Minibinder design against a glycosyl hydrolase family 32 C-terminal domain

This site asks a binder to grip a largely polar surface, where strands and glycine-rich loops offer backbone groups, small side chains and lysines, but little hydrophobic area. The target is a glycosyl hydrolase family 32 C-terminal domain-containing protein from Planctomycetia, and the binder has 83 residues. All structures and binding effects here are computed, not measured.

Target sequence: MAWMRGGKFPDMPFNQQLTFPCELSLRTVRGKMILYRYPIADISGLYAKEHKWKNISVSHGNNLLCGIEGDSFDIEVEFEPAESDALGFKIQGNDVQYTTKTKAVVSCRTHPMKTEPINGRVHMRLLIDRTSIEVFVNHGEITGANCILPKEESGPPKLYINGGDAFIHSLKVRELKSIWPTTGHTASRRR

Starting design: GRFASVEIPRDPDEGNEQYNVRDADDVPLLMINVFRNEDGRPVAKRTPFDEDGDALKSEDIYLDDPDARREFEAYKRELEAAR

A model of the two together, with the target as the first chain:
């Protein structure tokens, strides 16, 4: 059986649109047919600013996201775990990380998402707003979502590495537009 | 001419520092990250970039050596002056 591609129109229940619209596709991976769920390309219409890094080794303590502020993001990373025990993001006090020994993406409040590296690489994409973090693993092979409760802003997004070095092939952090007035984070708070 | 720019973003982790040097086209030339590694040692990690913006091999400079610390602090003042 195969769904060739789901559109937004009839297959997006209201509660699934609390965060971001997605599409469905059927792919054969290692002889198995797997249903992928992944954000639609038109999400790029929400990008206000993009930060990019490529082909960079990162160490414990090495936060590439330093200086980035805001509460709504589309974060996308493709990396080799290499010598690391974990690579993760801290978002308003919530962790989303890949744990190398267990081969899983762990997000607050969800069961671990089993993640087999593809050619030594793991892909994670995080769609973040004030009330949720939606995680897409290996280009939509596995997905998960967590509601986050509104709370006092505890700090900007952070990348972290535990253990030895990881190698990032591509990291993109996109700040998302708001349809509401800005909450007070302006250029006057920047260096 | 082309000017390199130096950006020194605020790091949320106490004691961590980052210095980003870029050319006039906003292409990275050098990144320096200051942090404590897994062993708790203070490190300045230098990451140079090639002309395509791809990272080259990083070098760790251990700042618990007083001579290395003094040299880094002098270089840090130059980066801050170029901001």
């Amino acid at each position: 059986m195969a769904w060739m591609r789901g559109g937004k129109f009839p297959d997006m229940p209201f509660n699934q649109q609390l965060t971001f619209p997605c599409e469905l596709s059927l792919r054969t991976v290692r002889g198995k047919m797997i249903l992928y769920r992944y954000p639609i390309a038109d999400i790029s219409g929400l990008y206000a600013k993009e930060h990019k890094w490529k082909n960079i080794s990162v160490s414990h303590g090495n936060n590439l996201l330093c200086g980035i502020e805001g509460d709504s993001f589309d974060i996308e990373v493709e990396f080799e775990p290499a010598e690391s025990d974990a690579l993760g993001f801290k978002i308003q006090g919530n962790d989303v990380q890949y744990t190398t020994k267990t081969k899983a993406v762990v997000s607050c409040r969800t069961h671990p998402m089993k993640t087999e590296p593809i050619n030594g690489r793991v892909h994670m994409r995080l769609l973040i707003d004030r009330t949720s973090i939606e995680v897409f693993v290996n280009h939509g092979e596995i997905t998960g979502a967590n509601c986050i409760l509104p709370k006092e802003e505890s700090g900007p997004p952070k990348l972290y590495i535990n253990g030895g070095d990881a190698f990032i092939h591509s990291l993109k952090v996109r700040e998302l537009k708001s349809i509401w007035p800005t909450t007070g984070h302006t250029a006057s708070r920047r260096r | 001419g082309r000017f390199a720019s130096v950006e020194i973003p605020r790091d949320p982790d106490e004691g961590n520092e980052q210095y980003n040097v870029r050319d006039a086209d906003d292409v990275p030339l050098l990144m320096i990250n200051v942090f404590r590694n897994e062993d708790g040692r203070p490190v300045a990690k230098r990451t140079p970039f090639d002309e395509d913006g791809d990272a080259l091999k990083s070098e760790d400079i251990y700042l618990d050596d007083p001579d290395a610390r003094r040299e880094f602090e002098a270089y840090k003042r130059e980066l801050e002056a170029a901001r």

The starting binder lays its strands across the target's S59 to G67 stretch, while a binder loop carrying D54 and A55 meets the target strand at K54 to I56. Mutations always refer to the binder.

In trial 1, E38->S should leave predicted affinity about the same. The loop glutamate rests against target H60 and G163 and hydrogen-bonds to the G163 backbone, but lies near the like-charged target D85. Serine only grazes H60 and G163, so lost contact may be offset by relief from repulsion. The starting design stays.

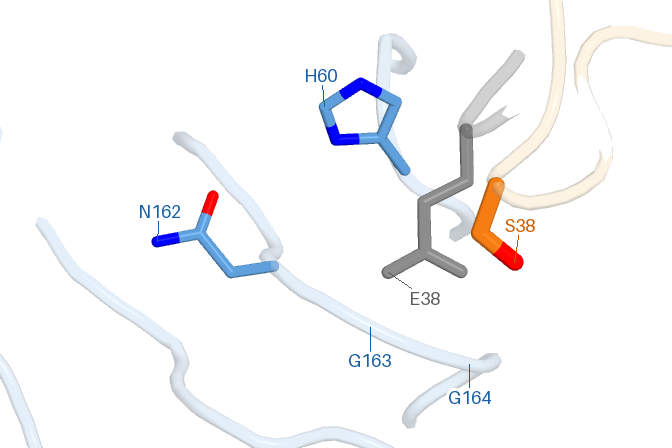
E38->S near target H60, N162, G163 and G164, with the old side chain gray, the new one orange and target residues blue. Each close-up shows one of several predicted models, with close polar atoms joined by dashes; only those that persist from model to model count as bonds in the text.

Trial 2 combines F35->H and K45->R, and the predicted verdict is strongly destabilizing for binding. Originally, F35 on the third strand covers target S59, H60 and G61, and K45 on the fourth hydrogen-bonds to target S59. The variant cannot be placed reliably. A more polar ring might cover that loop poorly, but neither mutation is isolated, and both are dropped.

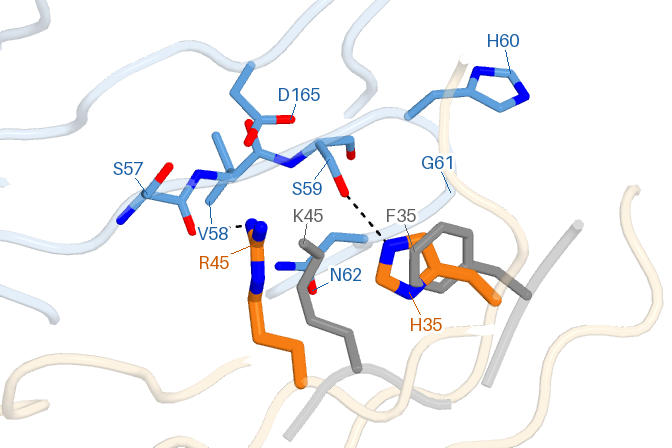
F35->H and K45->R, with target S57 to N62 and D165.

Trial 3 evaluates K45->F, and the computed call is strongly unfavorable. No dependable binding arrangement emerges. Phenylalanine cannot supply lysine's hydrogen bond to target S59, and its rigid ring probably suits this polar spot badly. K45 stays.

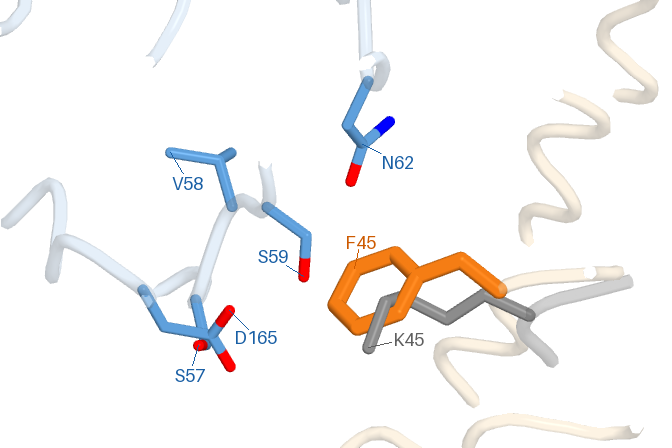
K45->F laid onto the earlier design's pose, with target S57, V58, S59, N62 and D165.

In trial 4, the effect of K45->I with D54->R is a large reduction in predicted binding, with no trustworthy placement. Isoleucine cannot hydrogen-bond to target S59. Binder D54 had a salt bridge to target K54 and a hydrogen bond to target N55, and arginine reverses its charge. Either change could be responsible, and neither is kept.

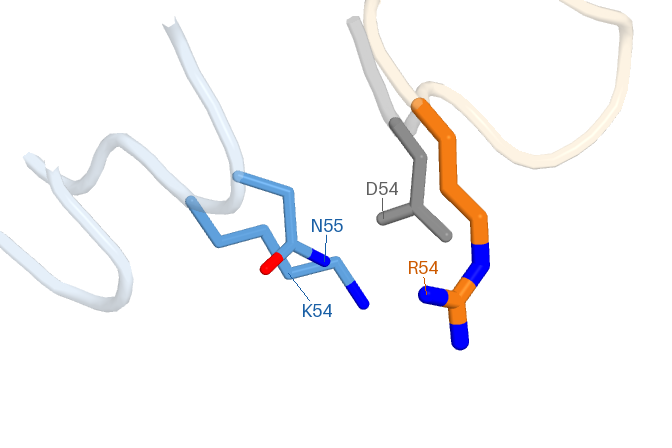
D54->R laid onto the earlier design's pose, with target K54 and N55.

In trial 5, A55->K is expected to lower affinity sharply. The small loop alanine sits against target I56, whereas the lysine variant finds no convincing fit. A long, positive side chain may be hard to accommodate near I56 and target K54, and it is discarded.

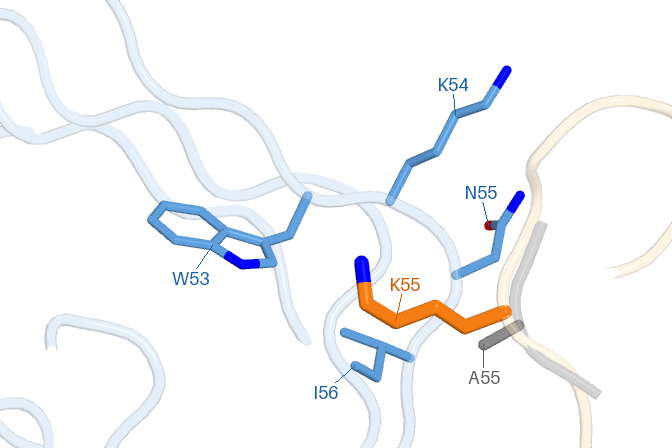
A55->K laid onto the earlier design's pose, with target W53 to I56.

Trial 6 makes A55->L, and the modelled verdict is strongly destabilizing. Leucine might seem a natural replacement for alanine against target I56, yet the binder's placement again becomes uncertain. Since charged and hydrophobic replacements both fare badly, limited room is a plausible explanation. A55 stays.

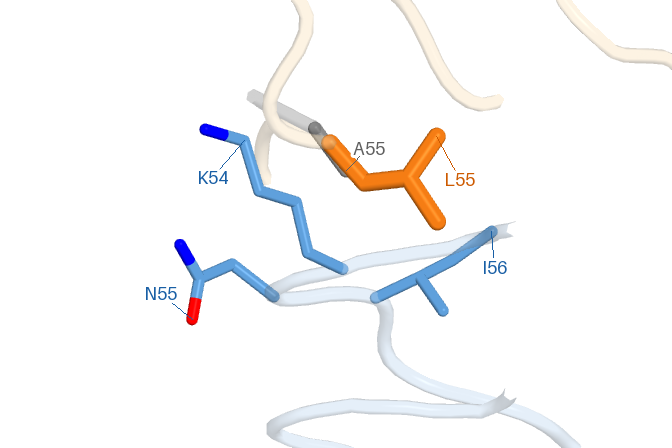
A55->L laid onto the earlier design's pose, with target K54, N55 and I56.

Trial 7 evaluates R36->S, and the predicted call is neutral. This third-strand arginine only brushes target H60, and serine brushes H60 and G61. The position seems peripheral, and the mutation is not adopted.

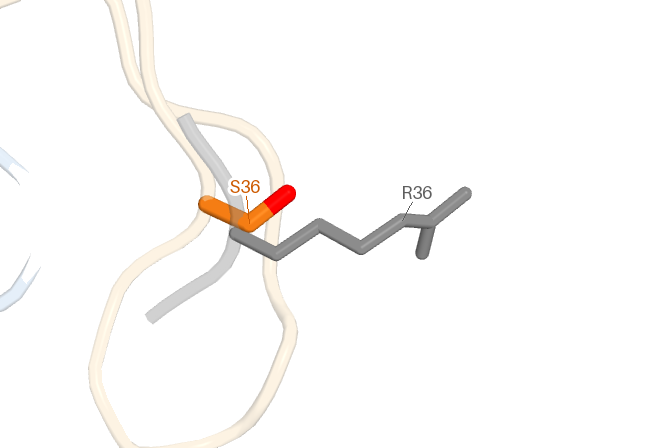
R36->S, with no target residue close enough to be drawn.

In trial 8, the computed effect of G53->Y is neutral. The loop glycine scarcely reaches target K54, while tyrosine leans on target K52. Binder D52 gains a backbone hydrogen bond with target K54, but binder D54 loses its salt bridge. These changes may cancel, and the starting design remains.

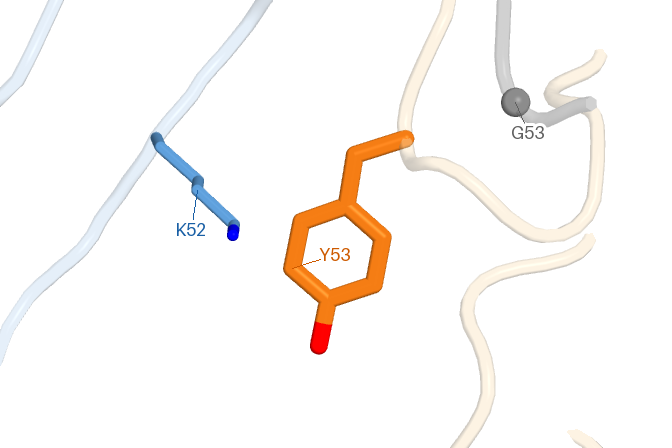
G53->Y beside target K52.

In trial 9, A55->P should raise predicted affinity greatly. Contact shifts from target I56 to N55. Elsewhere, binder E14 meets target K158 and binder N16 meets target C66, while binder E38 leaves G163. Proline is compact and restricts the backbone, so it may hold the loop in a useful shape without the reach of lysine or leucine. This becomes the best design so far.

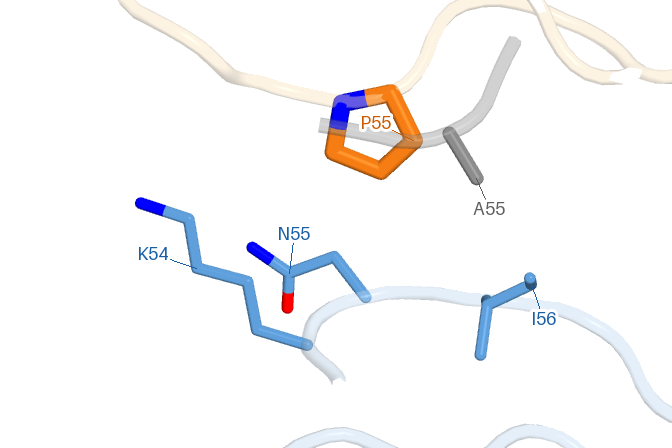
A55->P beside target K54, N55 and I56.

Trial 10 adds Q18->R, and the predicted verdict is destabilizing. The second-strand glutamine now hydrogen-bonds to the target L64 backbone, and arginine reaches the backbones of both L64 and C66. Binder P55 also meets target K54, but binder M31 loses target I56. The larger side chain may disturb nearby hydrophobic packing. Q18 is retained.

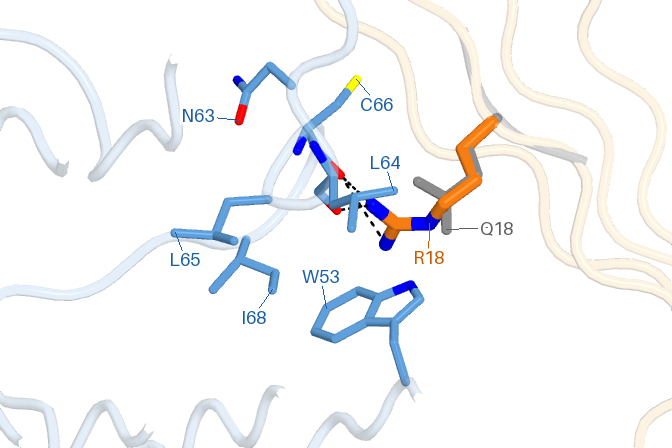
Q18->R with target W53, N63 to C66 and I68.

Trial 11 evaluates D54->E, and the modelled call is neutral. Either acid forms the salt bridge with target K54, so the loop appears to tolerate the extra length. Binder E38 regains target G163 and binder P55 meets target I56, without clear benefit. D54 stays.

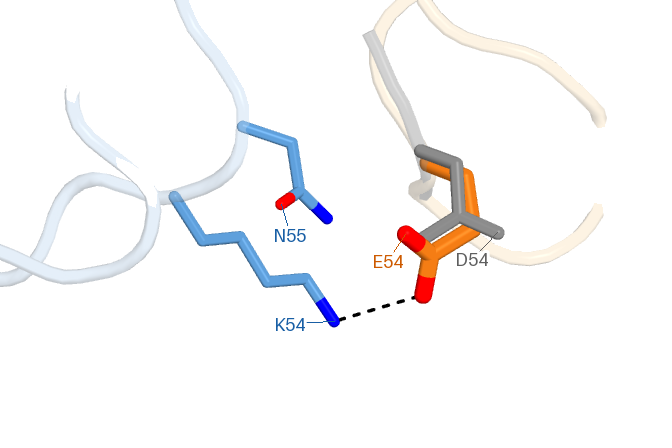
D54->E beside target K54 and N55.

In trial 12, the effect of P9->N, judged against the best design so far, is a predicted improvement. By now the first-strand proline only skims target C66 and G67. Asparagine settles against both, although binder F35 loses target S59. Restoring a backbone NH may suit the strand and allow a closer approach. The mutation is carried forward with P55.

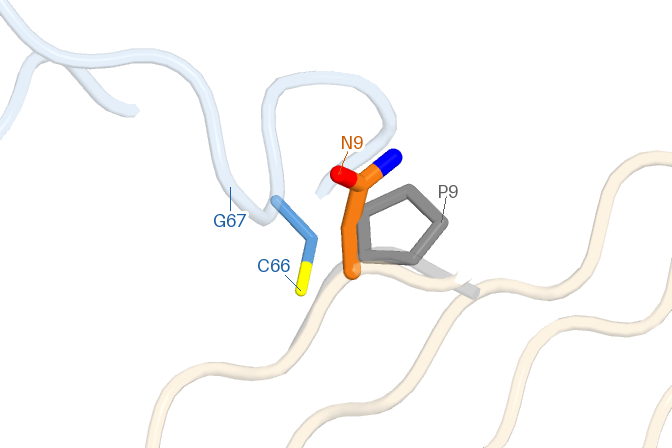
P9->N beside target C66 and G67.

In trial 13, E17->N is expected to lower affinity. This second-strand glutamate has only faint contact with target C66, and asparagine has no lasting target contact. Binder D13 gains a salt bridge to target K158, and binder Q18 and F35 regain target C66 and S59, respectively. The contacts do not explain the decline. E17 stays.

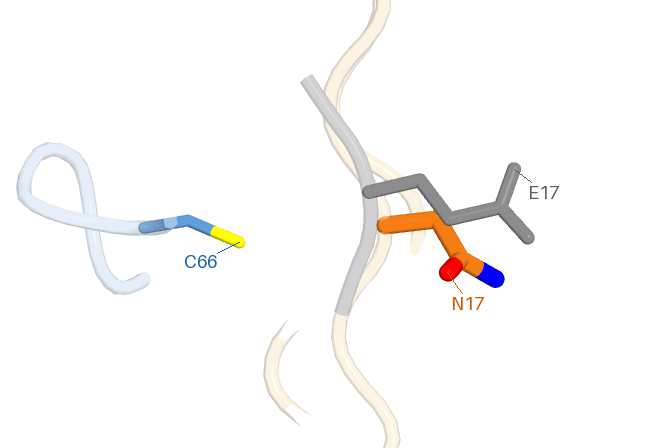
E17->N near target C66.

Trial 14 pairs N33->Q with G53->A, and the computed verdict is strongly destabilizing. On the third strand, N33 rests against target N62, whereas glutamine hydrogen-bonds to it. Loop position 53 stays marginal to target K54, and binder M31 gains target L64. The contacts offer no clear cause. Glutamine's length could matter, especially as position 53 tolerated tyrosine earlier, but neither mutation is isolated. Both are dropped.

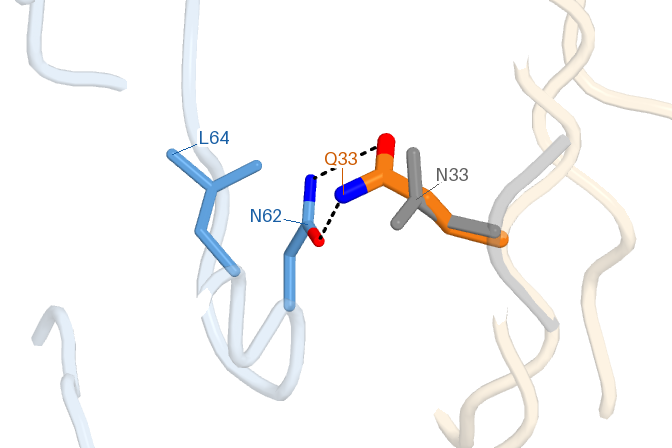
N33->Q beside target N62 and L64.

Trial 15 evaluates E38->K with K45->R, and the predicted call is favorable. Loop position 38 keeps its contact with target H60 despite the reversed charge. K45 has by now drifted to slight contact with target S59 and N62, and arginine restores the hydrogen bond to S59, plausibly through its longer reach. The gain belongs to the pair, and both are kept. Arginine's acceptance here casts suspicion on F35->H in trial 2, although the backgrounds differ.

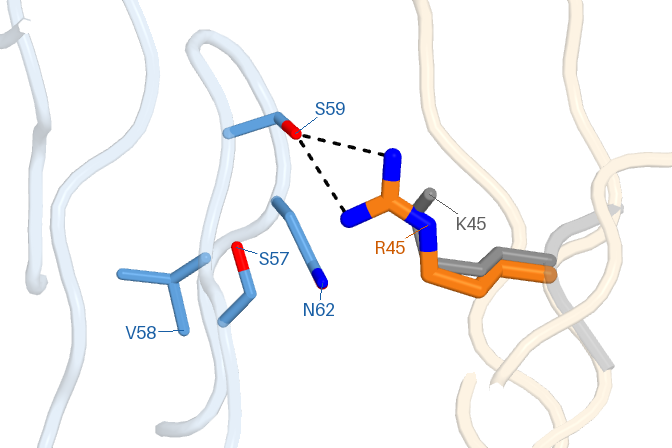
K45->R with target S57, V58, S59 and N62.

This is the best design overall. It carries P9->N, E38->K, K45->R and A55->P, has a confidently modelled interface, and is predicted to bind far better than the start.

Final design: GRFASVEINRDPDEGNEQYNVRDADDVPLLMINVFRNKDGRPVARRTPFDEDGDPLKSEDIYLDDPDARREFEAYKRELEAAR

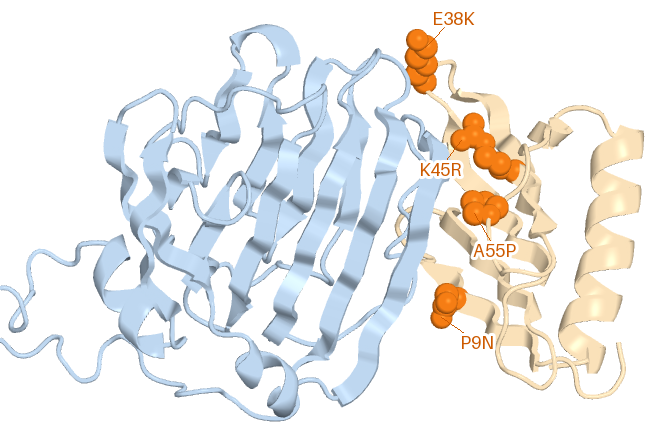
The final complex, with the target pale blue, the binder pale orange and side chains that differ from the start as orange spheres.

The predictions favor close, mostly polar contact along target S59 to G67. On the binder, that means asparagine at 9 against C66 and G67, N16 and Q18 hydrogen-bonding to the backbones of G61 and L64, and a long hydrogen-bond donor at 45 for S59, with arginine adopted alongside K38. Binder N33 and F35 cover target N62 and are prudent to keep, though neither was changed alone. Binder M31 supplies hydrophobic contact with target W53. Acids at binder 14 and 54 pair with target K158 and K54, and compact, rigid proline at 55 gives the clearest single gain.

The predictions weigh against lysine or leucine at binder 55, phenylalanine at 45, arginine at 18 and asparagine at 17, and they warrant caution with hydrophobic residues at 45 generally and a positive charge at 54. Positions 36 and 38 appear more permissive. An added hydrogen bond or salt bridge does not by itself make a better predicted binder on this surface.